Engineer: The target is a bacterial helix-turn-helix transcriptional regulator: MNRRSGCKDARFSVLTPRERDVMAYVAMGKPNKIIAAELGVSQRTIEAHRARIFQKMRVRNAVELARRLLAP

The starting antibody Fv, numbered sequentially along each chain, is: VH: QVQLQQSGPEDVKPGASVKISCKASGYSISSDYRRWNWVKQSPGKGLEWLAHIFIGNLTVYNPSLKSRATLTVDKSSSTVYLELRSLTSEDSSVYYCARDGGPQRSSDMFYWGQGTTVTVSS VL: DIVMTQTPSSLPVSLGDQASISCRSSQSLLGDDGYDALEWYLQKPGQSPKLLIYKASNRASGVPDRFSGSGSGTDFTLKISRVEAEDLGIYYCFQSNSYPLTFGAGTKLELK

Co-folded model of the target and the binder:
């Protein structure tokens, strides 16, 4: 039975390229300070991206986000 | 140090499928943070971004592919694949894989494969 | 889709000249993070593209300082202060602010 890759891909198409980069770090549980340093931006910027990612992905926190990324 | 080696040229008929490989050396894909891009260059036309993939098989495709493409990763062999289906003569191009430069470089496509020529002819 | 418009399409030069290439985007590339998601690539005949500039103005590792990028928002410029033979080829601007990611049509830097 074929996977529904289109549905999985559609979940992530709502994110901008920047938001998708931040999402990867957030889902791995990296602290905002580390993410900011890795991406060369301020922690305030990371906080804003996290809020938009959570809203767009319809999750409340990083644990729910990680669970969504691991779901089949 | 990171080097990307692509599979060799493909000569195929219209309607066929092709699967191009991009093998990384000097680096293990299990590192997980990297975006792997595919870029098309057709004769007389410039560069076109096709898709990228990163951790957990998270992919984004250019709508121009009309759902004819699939990106996959084999972590055990450090290889990324692009499969193109239902090929036409418009798909005749050079296909490049490219990995981002990582956090220190903050770039989209720093490491490039040598390109794979696909020729679709009847 | 964000359209990337490069001018000129062809730029004939003599070695040692200064060269200037323009790229305009149909939408702002300036993100909430305060940087422009604009890159410049050079492709020499028979070779893969090579990254020159990222975030509009940052030189990639190994790129000589005769290359400089400037601009913000929708208008960007790549300058080469003294063109060398190894600089000849096709220059592309590229945006990664919005999907799908898009290139400009290219500018061919060639000898007069």
């Amino acid at each position: 039975m074929n996977r529904r890759s289109g549905c999985k891909d559609a979940r992530f198409s709502v994110l901008t390229p920047r938001e998708r980069d931040v999402m990867a770090y957030v889902a791995m549980g990296k602290p905002n300070k580390i993410i900011a340093a890795e991406l060369g931006v301020s922690q305030r910027t990371i906080e804003a991206h996290r809020a938009r990612i959570f809203q767009k992905m319809r999750v409340r926190n990083a644990v729910e986000l990680a669970r969504r990324l691991l779901a089949p | 140090q990171v080097q990307l080696q692509q599979s060799g040229p493909e000569d195929v008929k219209p309607g066929a499928s092709v699967k191009i490989s991009c093998k990384a050396s000097g680096y293990s894909i299990s590192s997980d943070y990297r975006r792997w891009n595919w870029v098309k260059q057709s004769p007389g036309k410039g560069l076109e971004w096709l898709a990228h993939i990163f951790i957990g098989n998270l992919t984004v495709y250019n709508p121009s592919l009309k759902s004819r493409a699939t990106l996959t990763v084999d972590k055990s062999s450090s290889t990324v694949y692009l499969e193109l289906r239902s090929l036409t003569s418009e798909d005749s191009s050079v296909y490049y894989c490219a990995r981002d430069g990582g956090p220190q470089r903050s770039s989209d496509m720093f490491y490039w494969g040598q390109g794979t020529t696909v020729t679709v002819s009847s | 889709d964000i359209v990337m418009t490069q001018t000129p399409s062809s730029l004939p030069v003599s070695l040692g000249d200064q060269a200037s290439i323009s790229c305009r985007s149909s939408q702002s590339l300036l993100g909430d993070d305060g940087y422009d998601a604009l890159e410049w690539y050079l492709q020499k005949p028979g070779q893969s593209p090579k990254l020159l500039i990222y975030k509009a103005s940052n030189r990639a590792s190994g790129v000589p300082d005769r290359f400089s990028g400037s601009g913000s928002g929708t208008d960007f410029t790549l300058k080469i202060s003294r063109v060398e033979a190894e600089d000849l080829g096709i220059y592309y601007c590229f945006q990664s602010n919005s999907y799908p990611l898009t290139f400009g049509a290219g500018t061919k830097l060639e000898l007069k």

Where does it sit?

Analyst: On a mostly helical surface. The heavy chain covers target F12, R20, A24, Y25, M28 and L69, and heavy R35 pairs with target D21. Light D32 and D33 form salt bridges with target R52 and R18, respectively. All structures and binding effects here are model predictions, not experimental findings.

Engineer: Taking this as the template, what do heavy Y33L and F54N do?

Analyst: The candidate is predicted to bind more tightly and becomes the template. In CDR-H1, L33 gives up tyrosine's hydrogen bond to target K30 but adds A24 to its packing against Y25 and M28. In CDR-H2, N54 only grazes target R20 and A24, where phenylalanine packed. Leucine may suit this nonpolar patch, though the two effects cannot be separated.

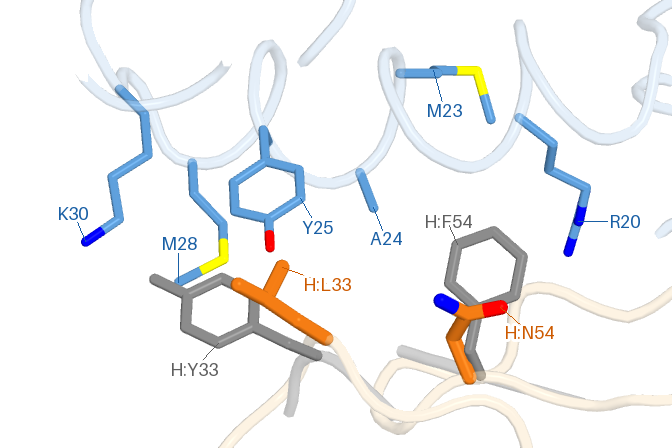
Heavy Y33L and F54N near target R20, A24, Y25 and M28, with old side chains gray, new ones orange and target residues blue. The close-ups each come from a single predicted structure, whose polar contacts are dashed; the text follows the consensus of the predictions, so the two can differ.

Engineer: What about heavy R105V with light D33Q and Y35D?

Analyst: A large predicted loss, so the template stays. In the template, heavy R105 lies against target D21 and L39, while light D33 and the Y35 backbone hold target R18. The candidate has no reliable placement. Removing the salt bridge to R18 is one plausible cause.

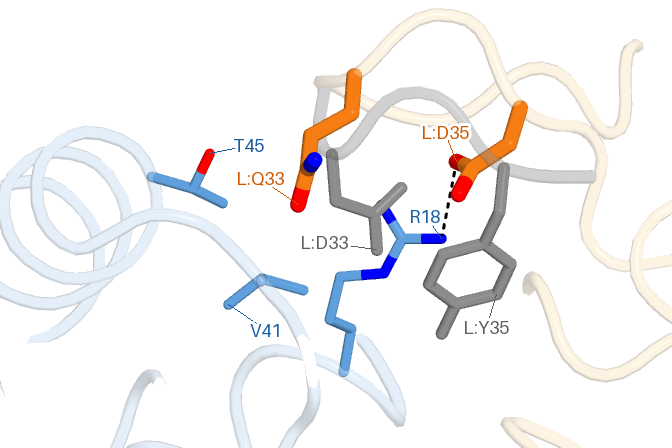
Light D33Q and Y35D near target R18, V41 and T45.

Engineer: And heavy S106M alone?

Analyst: It ranks higher and is carried forward. This CDR-H3 serine has no stable contact, and methionine only brushes target D21 and L39. Heavy R35 gains a hydrogen bond to the target P17 backbone, and the heavy T59 backbone gains one to target R20, while heavy R105 loses its packing on L39. The benefit may therefore be indirect.

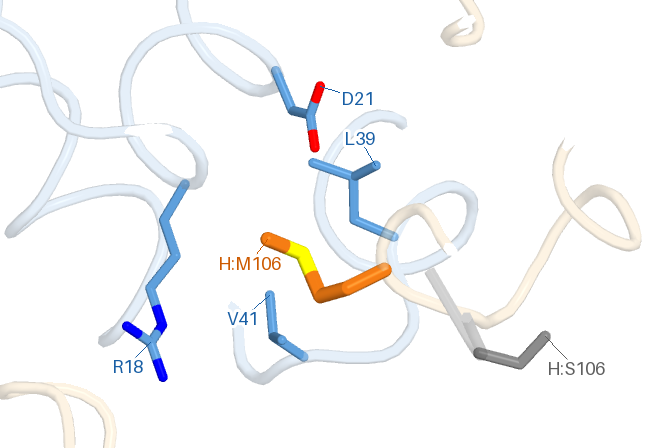
Heavy S106M near target D21 and L39, with the old binder laid onto the new pose.

Engineer: How do heavy L58V and light D33N fare?

Analyst: They rank far lower and are dropped. Heavy L58 packs against target F12 and L69 in the template, and light D33 pairs with target R18. With no dependable pose, new contacts cannot be read. Valine has less reach and asparagine lacks the charge, so either could matter.

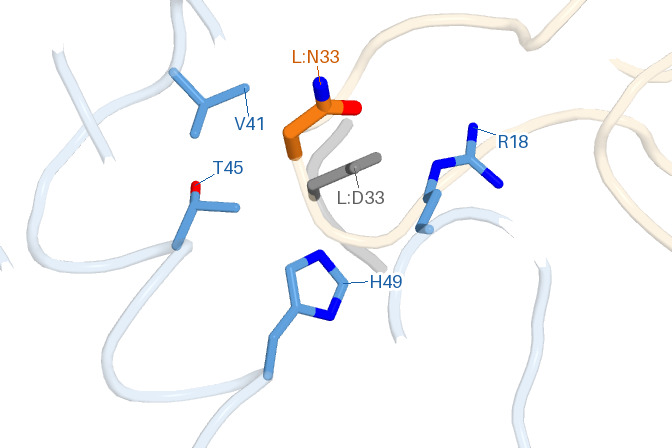
Light D33N near target R18 and T45, with the variant laid onto the earlier design's pose.

Engineer: What happens with heavy G102D and light N97D?

Analyst: The pair is predicted to bind more weakly and is not kept. In CDR-L3, light D97 turns a hydrogen bond with target R18 into a salt bridge, while heavy 102 makes no lasting contact either way. Heavy Q104 gains a bond to the target A37 backbone, but the bonds that arrived with S106M disappear. An added charge pair does not guarantee a gain.

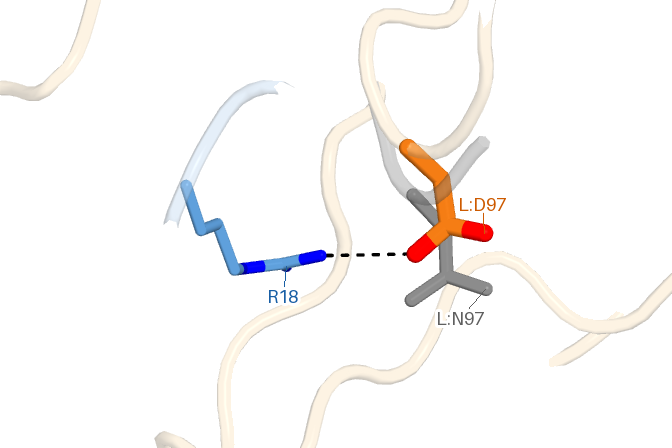
Light N97D beside target R18.

Engineer: What about heavy G56L, T59S and Q104K?

Analyst: A predicted gain, giving a new template. Where glycine had no stable contact, heavy L56 packs against target A24, M28 and L70. Heavy S59 loses threonine's hydrogen bonds to target D9 and R20, and heavy 104 skims target A37 through G40 both before and after. The added hydrophobic packing is the likeliest explanation, though it is not isolated.

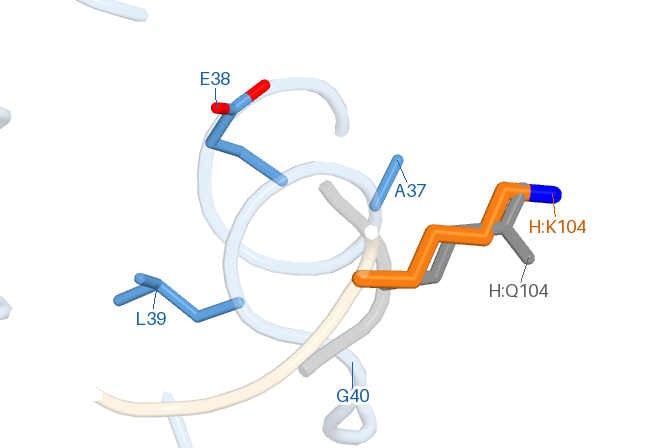
Heavy Q104K beside target A37, E38, L39 and G40.

Engineer: And heavy R105H with light D32W?

Analyst: This candidate ranks lower, leaving the template in place. Light W32 rests against target H49 instead of forming a salt bridge with R52, and heavy H105 loses arginine's faint contact with target E38 through G40. The new aromatic packing may be a poor trade for the charge pair.

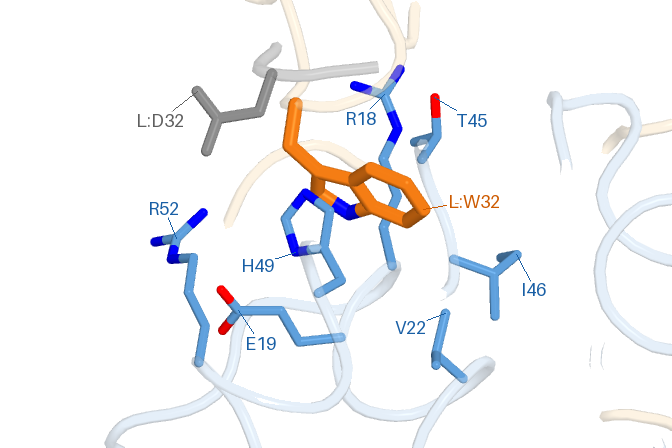
Light D32W near target H49 and R52.

Engineer: What do heavy R34I and L58I do with light D32R?

Analyst: They are predicted to bind much more weakly and are set aside. Heavy R34 in the template hydrogen-bonds to target Y25 and pairs with E38, and isoleucine does neither. Heavy I58 packs against target F12 and M23 rather than L69. Light R32 puts a positive charge beside target R52, so repulsion probably adds to the cost of two lost salt bridges.

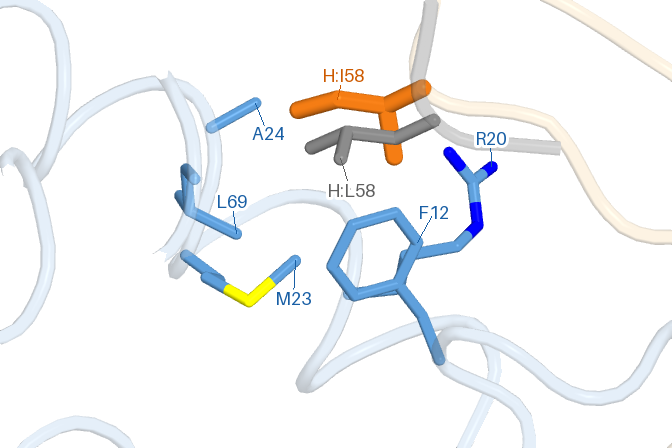
Heavy L58I among target F12, M23 and L69.

Engineer: How about heavy R34L and R35A with light Y35N?

Analyst: The predicted loss is large, and the template holds. None of the new residues keeps a stable contact. Gone are the heavy-chain salt bridges to target E38 and D21, and the light Y35 backbone bond to target R18. Nonpolar side chains cannot replace arginine's pairing with acids, which probably contributes.

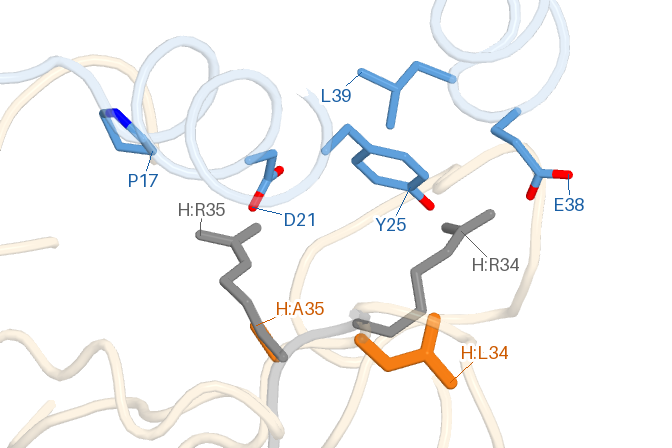
Heavy R35A and R34L near target D21, Y25 and E38.

Engineer: And heavy R34F and L56M with light Y99W?

Analyst: They rank lower and are not adopted. Heavy F34 loses the bonds to target Y25 and E38, and heavy M56 retains target A24 but not M28 or L70. Light W99 keeps the packing on target T16, P17 and R20 and adds a hydrogen bond to the L15 backbone. The heavy-chain losses may mask any benefit from tryptophan.

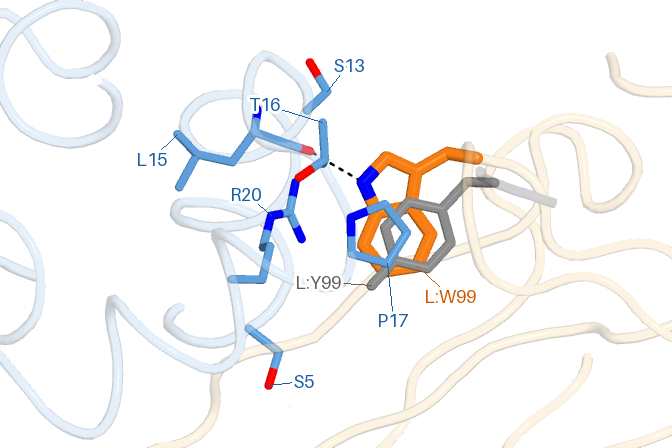
Light Y99W near target L15, T16, P17 and R20.

Engineer: What comes of heavy L56D and S107F?

Analyst: The ranking is about level, so the template is unchanged. Heavy D56 gives up leucine's packing and only grazes target M28. Heavy F107 packs against target P17, R18 and D21, where serine merely brushed D21. The effects may cancel, but the pose also shifts, which blurs that reading.

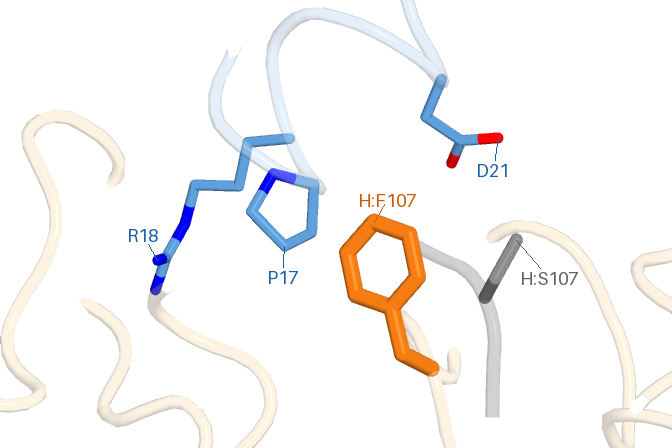
Heavy S107F beside target P17, R18 and D21.

Engineer: What about heavy R35Y with light G31P and A37T?

Analyst: Weaker binding is predicted, and they are dropped. Heavy Y35 trades the salt bridge with target D21 for packing and a hydrogen bond at R20. Light P31 loses a faint contact with target R18, while light T37 packs against it. R18 also loses its bonds to light D33 and Y35 and pairs with heavy D108 instead. Disruption at either D21 or R18 could be responsible.

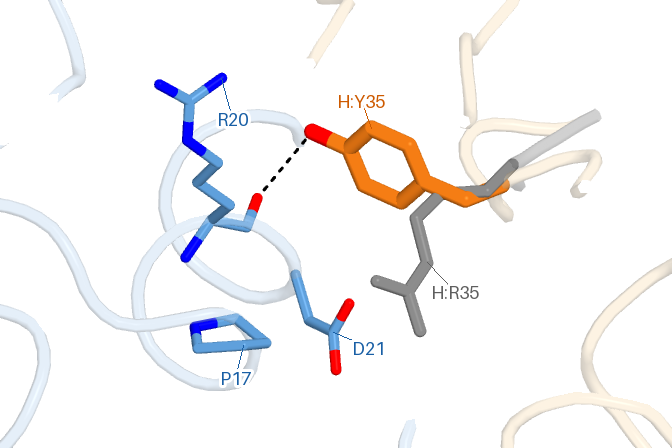
Heavy R35Y near target P17, R20 and D21.

Engineer: And heavy R35K and K104Y with light L101Y?

Analyst: Little change is predicted, and the template stays. Heavy K35 preserves the salt bridge to target D21, suggesting that lysine can stand in for arginine. Heavy Y104 makes firmer contact than lysine, packing on target A37 and G40 with a backbone bond to E38, yet without net gain. Light 101 rests against target P17 either way.

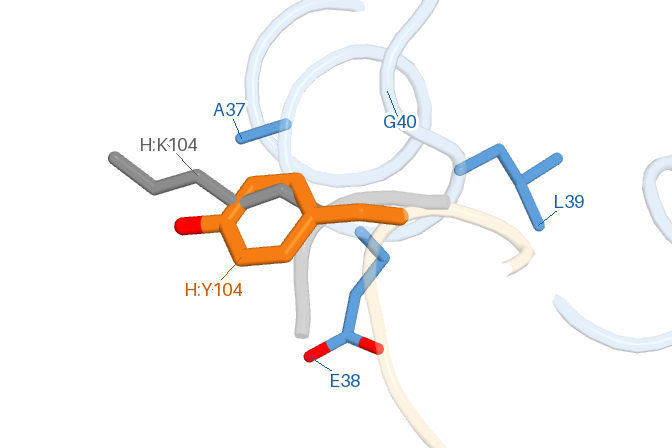
Heavy K104Y beside target A37, E38 and G40.

Engineer: How do heavy L56Y and K104S fare with light D33T?

Analyst: The candidate ranks far lower and is discarded. Heavy Y56 keeps target M28 but loses A24 and L70, and heavy S104 loses lysine's glancing contacts. Light T33 packs against target R18 and T45 without a salt bridge. Every candidate replacing light D33 shows a large predicted loss, which implicates its charge, although each has other substitutions.

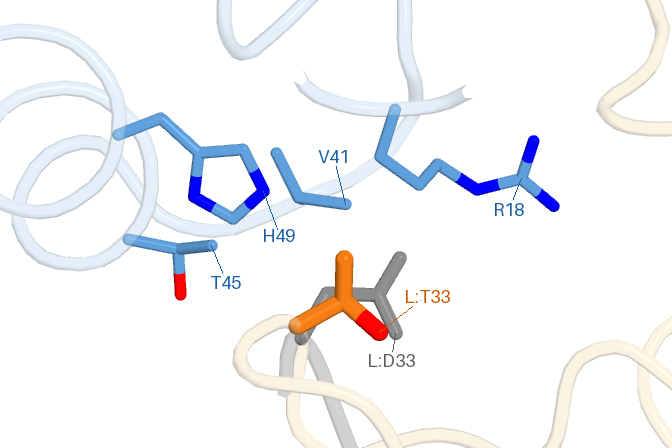
Light D33T near target R18 and T45.

Engineer: What does light L29D do alone?

Analyst: It ranks about the same and is not kept. This CDR-L1 leucine only grazes target R18, and aspartate makes no stable contact. A few contacts appear elsewhere without net benefit. An acid near R18 apparently adds little if it does not pair with it.

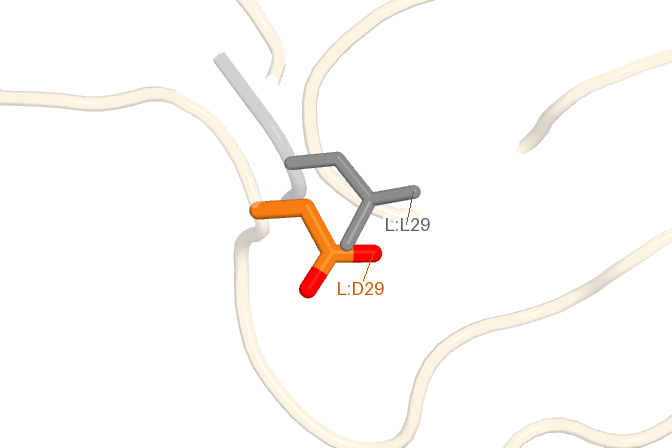
Light L29D, with no target residue close enough to be drawn.

Engineer: And heavy R35F alone?

Analyst: That is a predicted loss, so arginine stays. Phenylalanine packs against target R20 and abandons the salt bridge with D21, which now has the like-charged heavy D100 nearby. Together with the alanine, tyrosine and lysine candidates, this single substitution suggests that heavy 35 needs a positive charge.

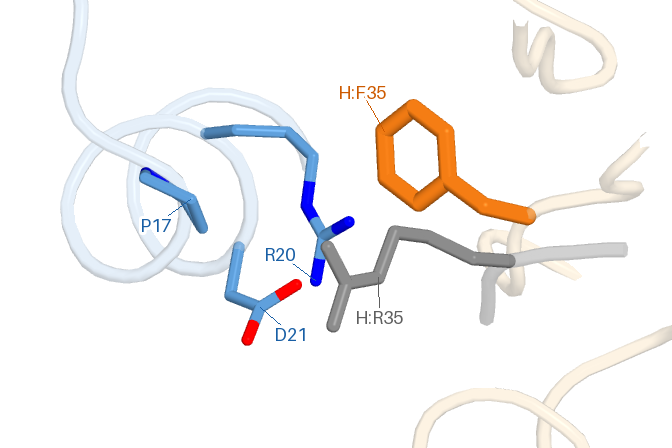
Heavy R35F near target R20 and D21.

Engineer: What about heavy N57D and V60A with light S96G?

Analyst: This candidate is predicted to bind more tightly and becomes the template. Heavy D57 packs against target K8, where asparagine had no stable contact. Heavy A60 only brushes target D9 and R20, giving up valine's packing, and light 96 still grazes target P17. Heavy L56 gains a backbone bond to target K8, and heavy L58 gains packing on R20 and M23. CDR-H2 may be settling more closely, but no single substitution can take the credit.

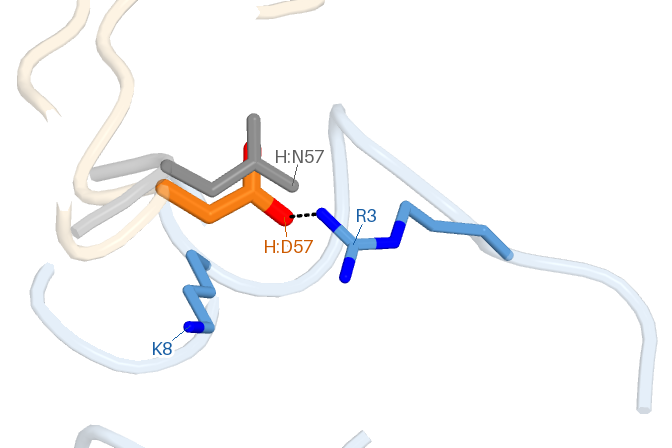
Heavy N57D near target R3 and K8.

Engineer: Which design ranks highest overall?

Analyst: That one, with heavy Y33L, F54N, G56L, N57D, T59S, V60A, Q104K and S106M, plus light S96G. It ranks far above the start, and its predicted interface is confident. Its sequence is: VH: QVQLQQSGPEDVKPGASVKISCKASGYSISSDLRRWNWVKQSPGKGLEWLAHINILDLSAYNPSLKSRATLTVDKSSSTVYLELRSLTSEDSSVYYCARDGGPKRMSDMFYWGQGTTVTVSS VL: DIVMTQTPSSLPVSLGDQASISCRSSQSLLGDDGYDALEWYLQKPGQSPKLLIYKASNRASGVPDRFSGSGSGTDFTLKISRVEAEDLGIYYCFQGNSYPLTFGAGTKLELK

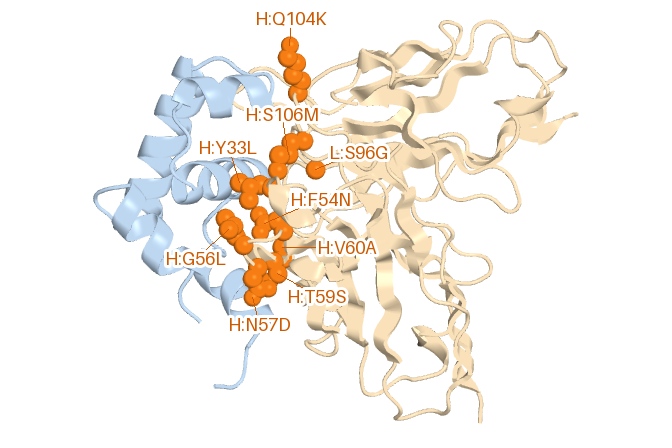
The whole final complex, with the target pale blue, the binder pale orange and side chains that differ from the start as orange spheres.

Engineer: So what does this target want from a binder?

Analyst: The predictions favor hydrophobic packing supported by matched charges. Leucines at heavy 33, 56 and 58 cover target F12, M23, A24, Y25, M28 and L69. Heavy 56 through 61 also engage the target's N-terminal stretch, including backbone bonds to K8 and D9, while light Y99 rests on target T16, P17 and R20.

For charge, they favor a positive side chain at heavy 35 facing target D21, and aspartates at light 32 and 33 facing target R52 and R18. Heavy R34 also looks worth keeping, since every candidate replacing it ranks lower, though it is never changed alone and is not among the final design's main contacts.

They disfavor trading these salt bridges for neutral packing or placing a positive charge beside target R52. Beta-branched residues at heavy 58 are suspect too, but appear only alongside lost charge pairs.